# A nanobody against a DUF2442 domain-containing protein

## The starting design

The starting design was a 115-residue nanobody modelled against a DUF2442 domain-containing protein from a Gammaproteobacteria bacterium. All structures and all shifts in binding described here were computed, and none was checked by experiment.

Target sequence: MDETLIWRQCTDASERPMWCLLERIETSSITCTQGVYVIWHGGDEPETVRVGQAFFQPLAETLEALRGDEEVLAFRANGLFVTWAEVADAHKLDGVERYLGDRLEPLLGRRLAADPIEVNLPWGDE

Starting nanobody: QVQLQESGGGLVQAGGSLRLSCAASGSILSSYYTTWYRQAPGKQREWVATMLRNGDALYASSVEGRFTLSRDNAKNTVYLQMNSLKPEDTAVYYCNLRIGSEQYWGQGTQVTVSS

Residues are numbered sequentially along each chain, without an antibody numbering scheme.

The nanobody's framework lay against a target helix. Its Tyr37 packed against and hydrogen-bonded to Glu71, Ser61 hydrogen-bonded to Glu70, and Trp47 rested on both glutamates and Ala74. From CDR2, Leu52 and Leu58 met the target's Phe75, Leu58 also touched Ala74, and Arg53 formed a salt bridge with Glu47.

A target loop made up the rest of the site. Its Leu107 lay against Tyr33 of CDR1, while Arg98 of CDR3 packed on Leu107 and Leu108 and hydrogen-bonded to the backbone of Leu107 and Gly109. Also in CDR3, Gln103 bonded to the Gly109 backbone and Glu102 paired with the target's Arg111.

Each mutation below was made in the nanobody and compared with the parent sequence, meaning the best design up to that point.

## Glutamine 103 to glutamate

Changing glutamine 103 to glutamate in CDR3 gave a mutant predicted to bind far more weakly. Gln103 had hydrogen-bonded to the backbone of the target's Gly109, whereas the mutant could not be placed reliably on the target. Glutamate trades an amide donor for a negative charge, but without a dependable structure the cause remained uncertain. The parent sequence was retained.

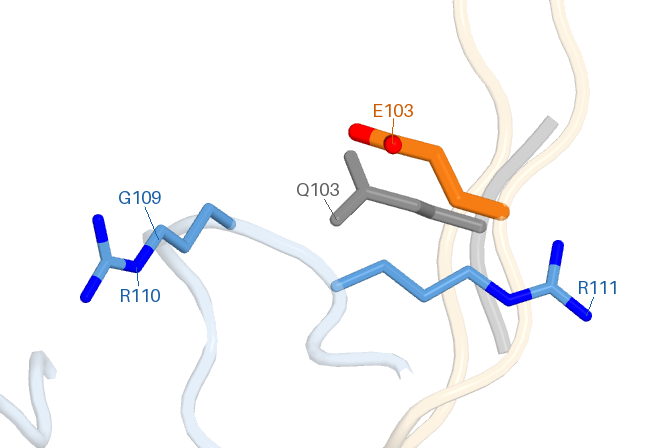
Glutamine 103 to glutamate near the target's Gly109, Arg110 and Arg111, with the old side chain gray, the new one orange and target residues blue. These views use one predicted model apiece and draw its polar contacts as dashes; some don't hold up in repeat predictions, and the text doesn't count them.

## Serine 101 to tyrosine

Predicted affinity increased when serine 101 was mutated to tyrosine. This CDR3 serine had only grazed the target's Gly101, Asp102, Glu105 and Arg111. Tyrosine packed against the target's Gly101, Pro106, Arg110 and Arg111 and hydrogen-bonded to the Arg110 backbone. A larger, mostly nonpolar side chain probably covered surface that serine could not reach. This mutant became the parent sequence.

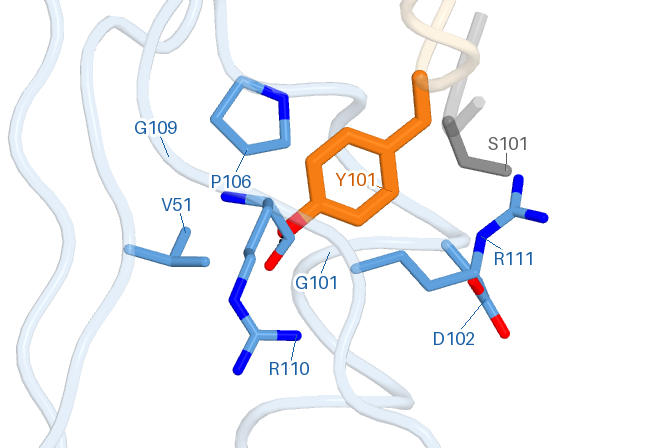
Serine 101 to tyrosine, with the target's Gly101, Pro106, Arg110 and Arg111.

## Glycine 100 to threonine

The modelled interface deteriorated sharply with glycine 100 to threonine, also in CDR3. Threonine packed on the target's Glu105, which glycine had hardly touched, and the nanobody's Tyr101 gained contact with Gly109. However, Arg98 lost its packing on Leu107 and a bond to the Pro106 backbone that it made in the parent sequence, and Tyr101 lost its bond to Arg110. Glycine may have allowed a loop shape that a branched residue could not adopt, and it was kept.

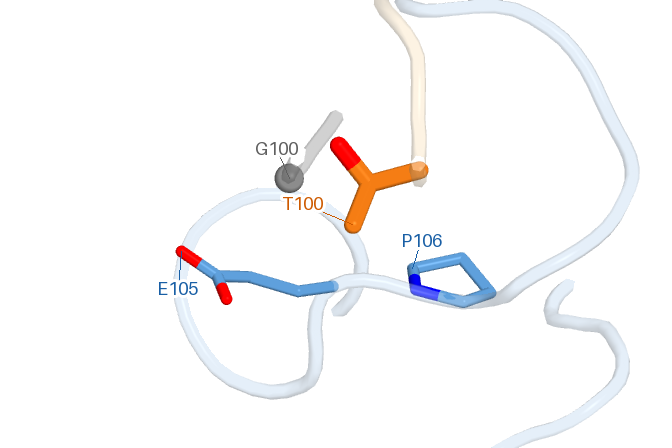
Glycine 100 to threonine beside the target's Glu105 and Pro106.

## Tyrosine 33 to methionine

The tyrosine 33 to methionine mutant was predicted to bind more tightly. In the parent sequence, this CDR1 tyrosine touched both Phe75 and Leu107 of the target, while methionine touched only Leu107. The contacts alone therefore did not explain the gain, although a slender, flexible chain may have fitted this hydrophobic spot more easily than a ring. The parent sequence now carried Met33 and Tyr101.

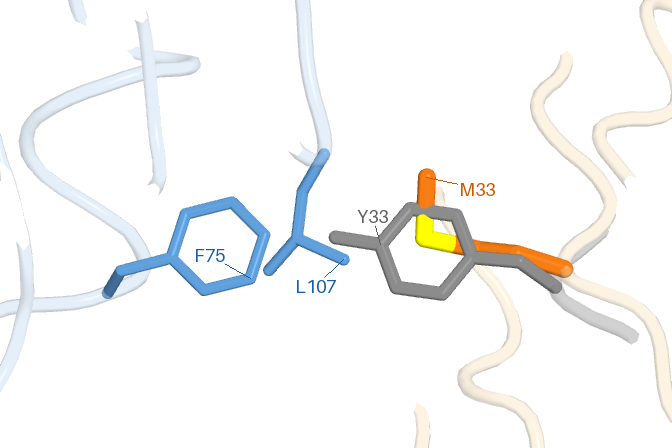
Tyrosine 33 to methionine, with the target's Phe75 and Leu107.

## Leucine 58 to tyrosine

Computed binding went down steeply on mutating leucine 58 to tyrosine in CDR2. Leucine had packed on both Ala74 and Phe75 of the target helix, and tyrosine kept only Ala74. The nanobody's Met33 picked up contact with Phe75, while Tyr101 lost its bond to the Arg110 backbone. The longer, rigid side chain seemed to fit the helix poorly, and Leu58 stayed.

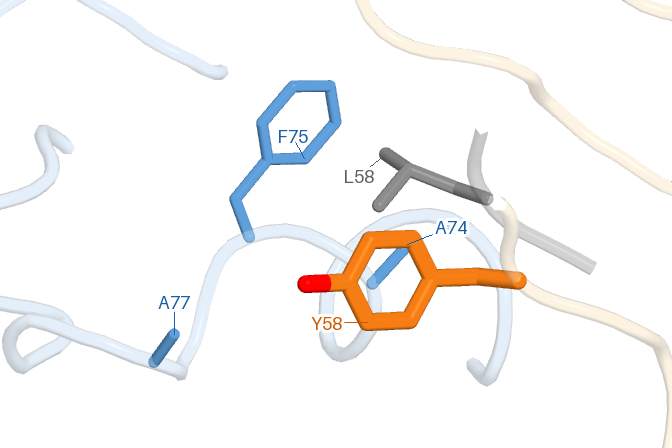
Leucine 58 to tyrosine near the target's Ala74, Phe75 and Ala77.

## Arginine 98 to histidine

With arginine 98 changed to histidine, the nanobody was predicted to bind much worse. Arg98 had hydrogen-bonded to the target backbone at Pro106, Leu107 and Gly109 and packed on Leu107 and Leu108. Histidine kept the Pro106 and Leu107 contacts but reached neither Leu108 nor Gly109, and the nanobody's Tyr101 lost its bond to Arg110. Arginine's length and broad, hydrogen-donating tip probably let it span the loop as histidine could not. The mutation was discarded.

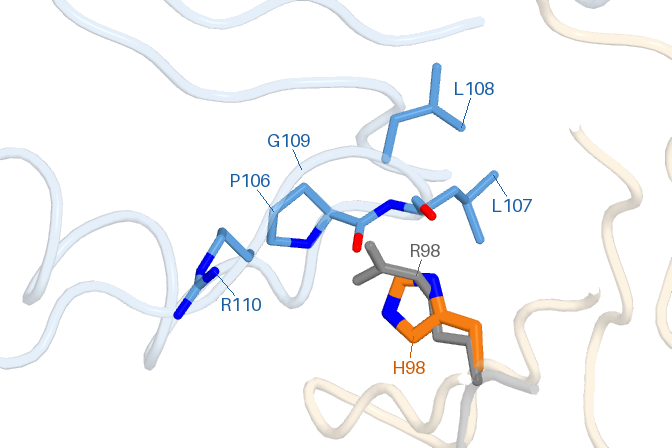
Arginine 98 to histidine at the target loop from Pro106 to Arg110.

## Arginine 98 to leucine

Mutating arginine 98 to leucine decreased predicted affinity. Leucine still packed on the target's Leu107, but its nonpolar side chain replaced none of arginine's hydrogen bonds. The nanobody's Tyr101 gave up its Arg110 contacts and gained a backbone hydrogen bond to Arg111, while Glu102 lost its salt bridge. Hydrophobic contact alone appeared insufficient here, and the parent sequence stood.

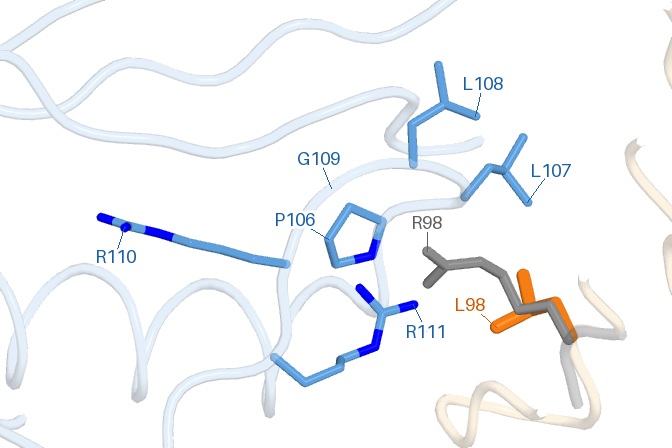
Arginine 98 to leucine, with target residues Pro106 through Arg111.

## Glutamine 103 to asparagine

Glutamine 103 to asparagine left computed binding about the same. Asparagine hydrogen-bonded to the backbone of the target's Gly109 just as glutamine had, suggesting that the position could accommodate a shorter amide. Gln103 remained in the parent sequence.

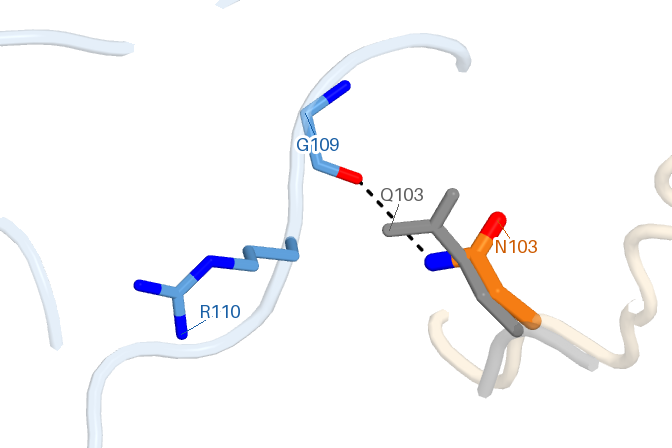
Glutamine 103 to asparagine beside the target's Gly109 and Arg110.

## Tyrosine 101 to tryptophan

The tyrosine 101 to tryptophan mutant was predicted to bind about as well as the parent sequence. Tryptophan retained tyrosine's packing partners and added the target's Glu105 and Gly109. In place of the bond to Arg110, it hydrogen-bonded to the target's Asp102 and Gly101 backbone. These extra contacts brought no predicted benefit, perhaps because tyrosine already covered the useful surface, so Tyr101 was kept.

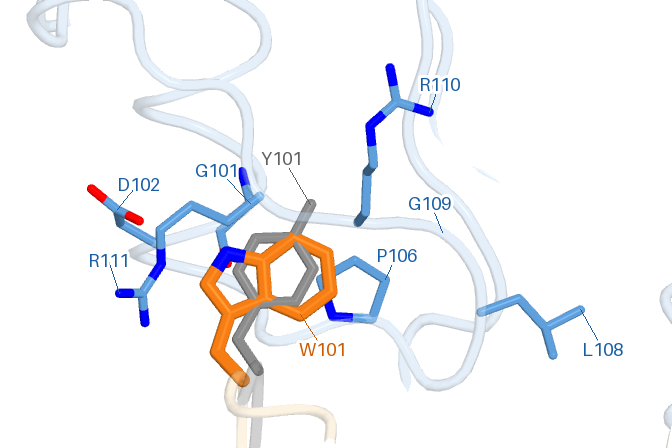
Tyrosine 101 to tryptophan, with the target's Gly101, Asp102, Pro106, Arg110 and Arg111.

## Leucine 52 to isoleucine

The modelled interface deteriorated when leucine 52 in CDR2 became isoleucine. Leucine had packed on the target's Phe75, which isoleucine only brushed. In CDR3, Tyr101 gained contact with Gly109, but the bonds from Arg98 to Pro106 and from Tyr101 to Arg110 disappeared, as did Glu102's salt bridge. Branching closer to the backbone may have spoiled the fit against Phe75 and shifted the nanobody. Leu52 was retained.

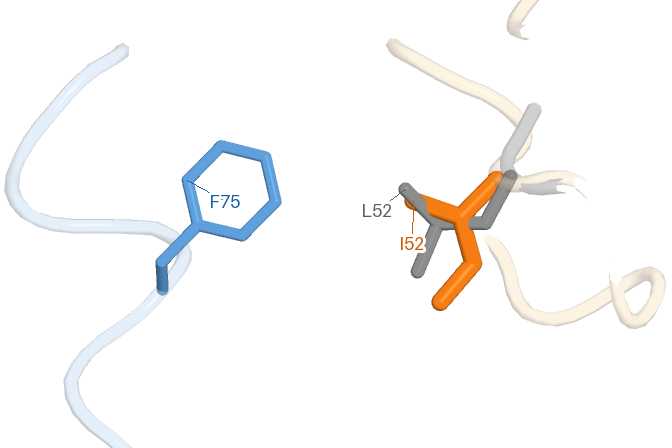
Leucine 52 to isoleucine next to the target's Phe75.

## Methionine 33 to leucine

Methionine 33 to leucine produced a large decrease in predicted affinity. Both residues packed on the target's Leu107, so the local contact did not account for it. Farther away, the nanobody's Tyr101 gained contact with Gly109 but lost its bond to Arg110, and Glu102 no longer paired with Arg111. Since both tyrosine and leucine fared worse than methionine, an unbranched, adaptable shape may have mattered more than hydrophobicity alone. Met33 stayed.

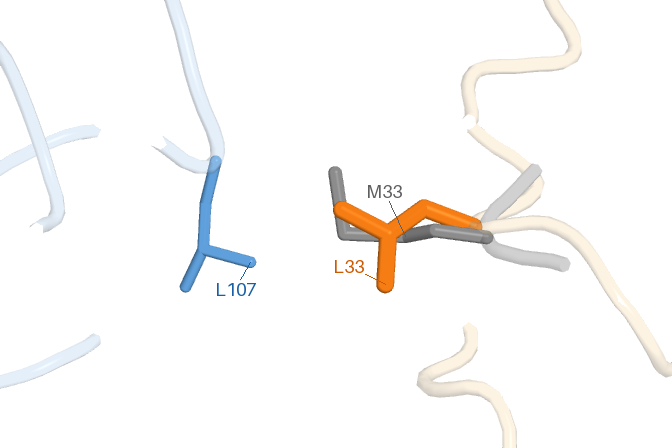
Methionine 33 to leucine against the target's Leu107.

## Tyrosine 101 to leucine

Predicted affinity was essentially unchanged by tyrosine 101 to leucine. Tyrosine had packed on the target's Gly101, Pro106, Arg110 and Arg111, while leucine packed on its Asp102, Glu105 and Arg111 and made no bond to Arg110. This suggested that nonpolar bulk was enough, with neither a ring nor that hydrogen bond required. The parent sequence kept its tyrosine.

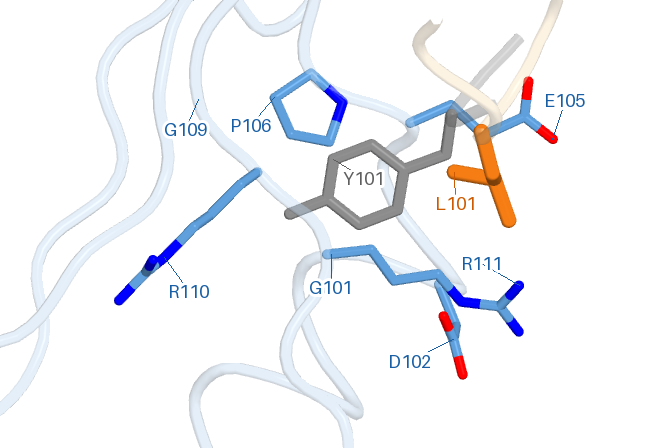
Tyrosine 101 to leucine, with the target's Asp102, Glu105, Pro106, Arg110 and Arg111.

## Arginine 98 to methionine

Computed binding fell a long way with arginine 98 to methionine. Where arginine had gripped the target loop from Pro106 to Gly109, the mutant yielded no trustworthy binding geometry. Methionine is long and flexible but has no side-chain hydrogen-bond donor, so reach alone was probably not enough. It was not adopted.

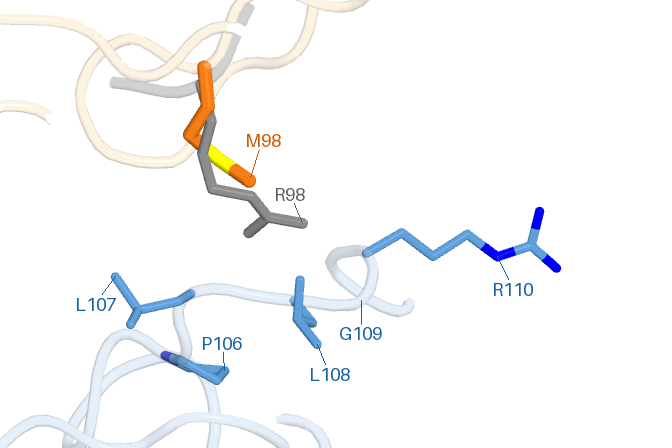
Arginine 98 to methionine, with target residues Pro106 through Arg110.

## Arginine 98 to asparagine

The arginine 98 to asparagine mutant was predicted to bind much more weakly. Asparagine kept a hydrogen bond to the backbone of the target's Leu107 but lost those to Pro106 and Gly109, along with the packing on Leu107 and Leu108. The nanobody's Tyr101 gained contact with Gly109. A short polar side chain apparently could do only part of arginine's job, and Arg98 remained.

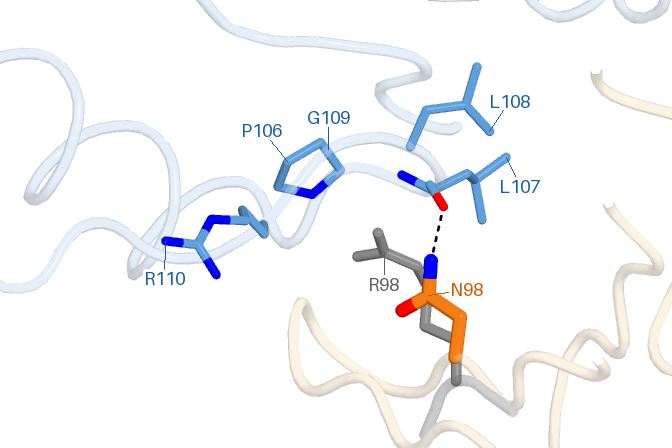
Arginine 98 to asparagine facing the target loop from Pro106 to Arg110.

## Glutamine 103 to glutamate, with Met33 and Tyr101

In this parent sequence, glutamine 103 to glutamate made little difference to predicted affinity. The hydrogen bond to the target's Gly109 was lost, and glutamate only skimmed Gly109 and Arg110. The same mutation had been very damaging in the starting design's prediction. Met33 and Tyr101 may have made that bond dispensable, although their contributions could not be separated. Gln103 was kept.

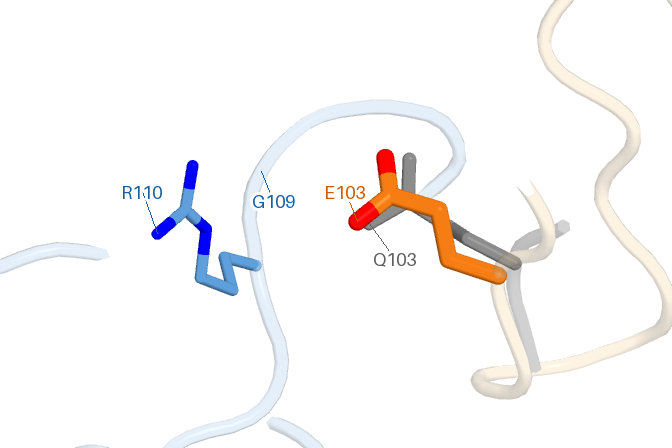
Glutamine 103 to glutamate near the target's Gly109 and Arg110.

## Leucine 52 to phenylalanine

Replacing leucine 52 with phenylalanine gave a nanobody predicted to bind far worse. Leucine had rested on the target's Phe75, but no reliable arrangement emerged for the mutant. The ring may have been too bulky, which, together with the isoleucine result, suggested a spot sensitive to shape. The parent sequence was unchanged.

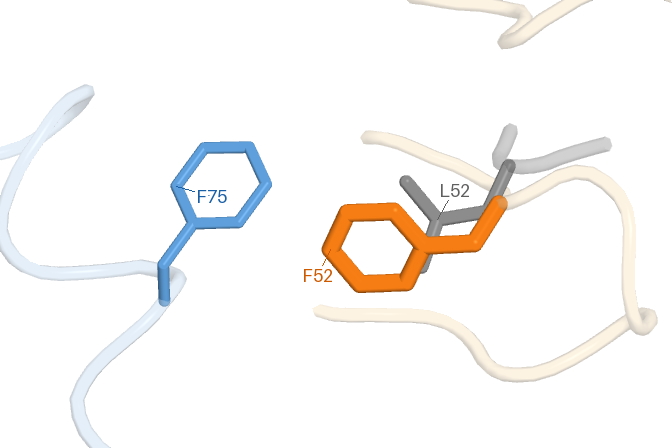
Leucine 52 to phenylalanine, with the target's Phe75.

## Arginine 98 to phenylalanine

Predicted affinity decreased greatly for arginine 98 to phenylalanine. The mutant's position on the target was too uncertain to assign contacts. A phenyl ring cannot donate the hydrogen bonds that arginine made to the backbone of the target's Pro106, Leu107 and Gly109, a plausible reason for the loss. Arginine was retained.

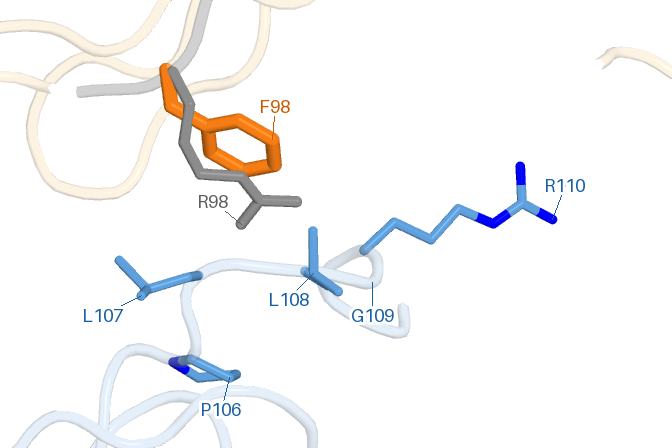
Arginine 98 to phenylalanine, laid onto the parent sequence's pose, with target residues Pro106 through Arg110.

## Tyrosine 101 to glutamate

Tyrosine 101 to glutamate sent computed binding sharply down. Glutamate formed a salt bridge with the target's Arg111 and packed on Glu105, but it gave up tyrosine's contacts with the target's Gly101, Pro106 and Arg110. It also brought negative charge close to the target's Asp102 and Glu105. Because leucine had been tolerated without those tyrosine contacts, repulsion was the likelier cause. Tyr101 stayed.

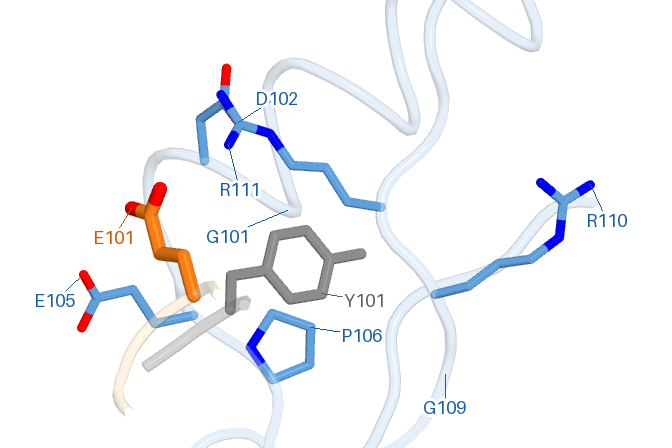
Tyrosine 101 to glutamate, with the target's Asp102, Glu105, Arg110 and Arg111.

## The best design

The best design combined serine 101 to tyrosine with tyrosine 33 to methionine. It had a confidently modelled interface and was predicted to bind far more tightly than the starting design.

Final nanobody: QVQLQESGGGLVQAGGSLRLSCAASGSILSSYMTTWYRQAPGKQREWVATMLRNGDALYASSVEGRFTLSRDNAKNTVYLQMNSLKPEDTAVYYCNLRIGYEQYWGQGTQVTVSS

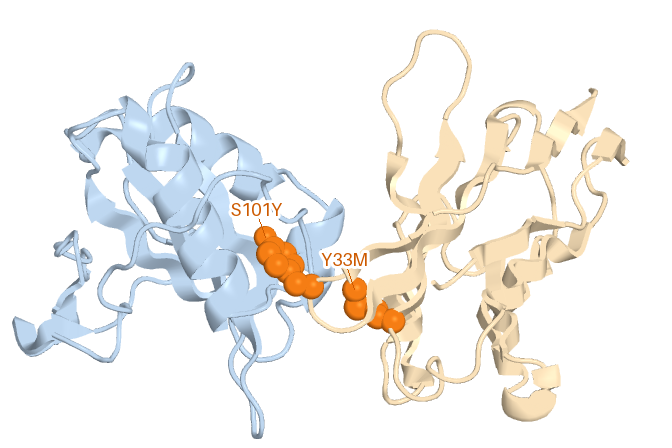
The whole final complex, with the target pale blue, the nanobody pale orange and the side chains that differ from the start as orange spheres.

## What the predictions favored

At the target loop from Pro106 to Gly109, the predictions favored arginine at nanobody position 98, which combined reach, packing and hydrogen bonds to the backbone. Histidine, leucine, methionine, asparagine and phenylalanine all lowered predicted affinity. Position 100 favored glycine over threonine, and position 33 favored flexible methionine against the target's Leu107 over tyrosine or leucine.

Position 101 favored a bulky, uncharged side chain, with tyrosine, tryptophan and leucine about equal. Serine offered too little, and negative charge was strongly disfavored near the target's Asp102 and Glu105. Position 103 accepted either amide, but tolerated glutamate only in the improved design.

On the target helix around Ala74 and Phe75, the predictions favored leucine at nanobody positions 52 and 58. They argued against the aromatic rings tried there and against isoleucine at 52. The nanobody's Tyr37, Trp47 and Ser61 held the helix, while Arg53 and Glu102 formed salt bridges with the target's Glu47 and Arg111. These contacts were present in both the starting and final models, but the residues were never mutated, so their side-chain preferences remained untested.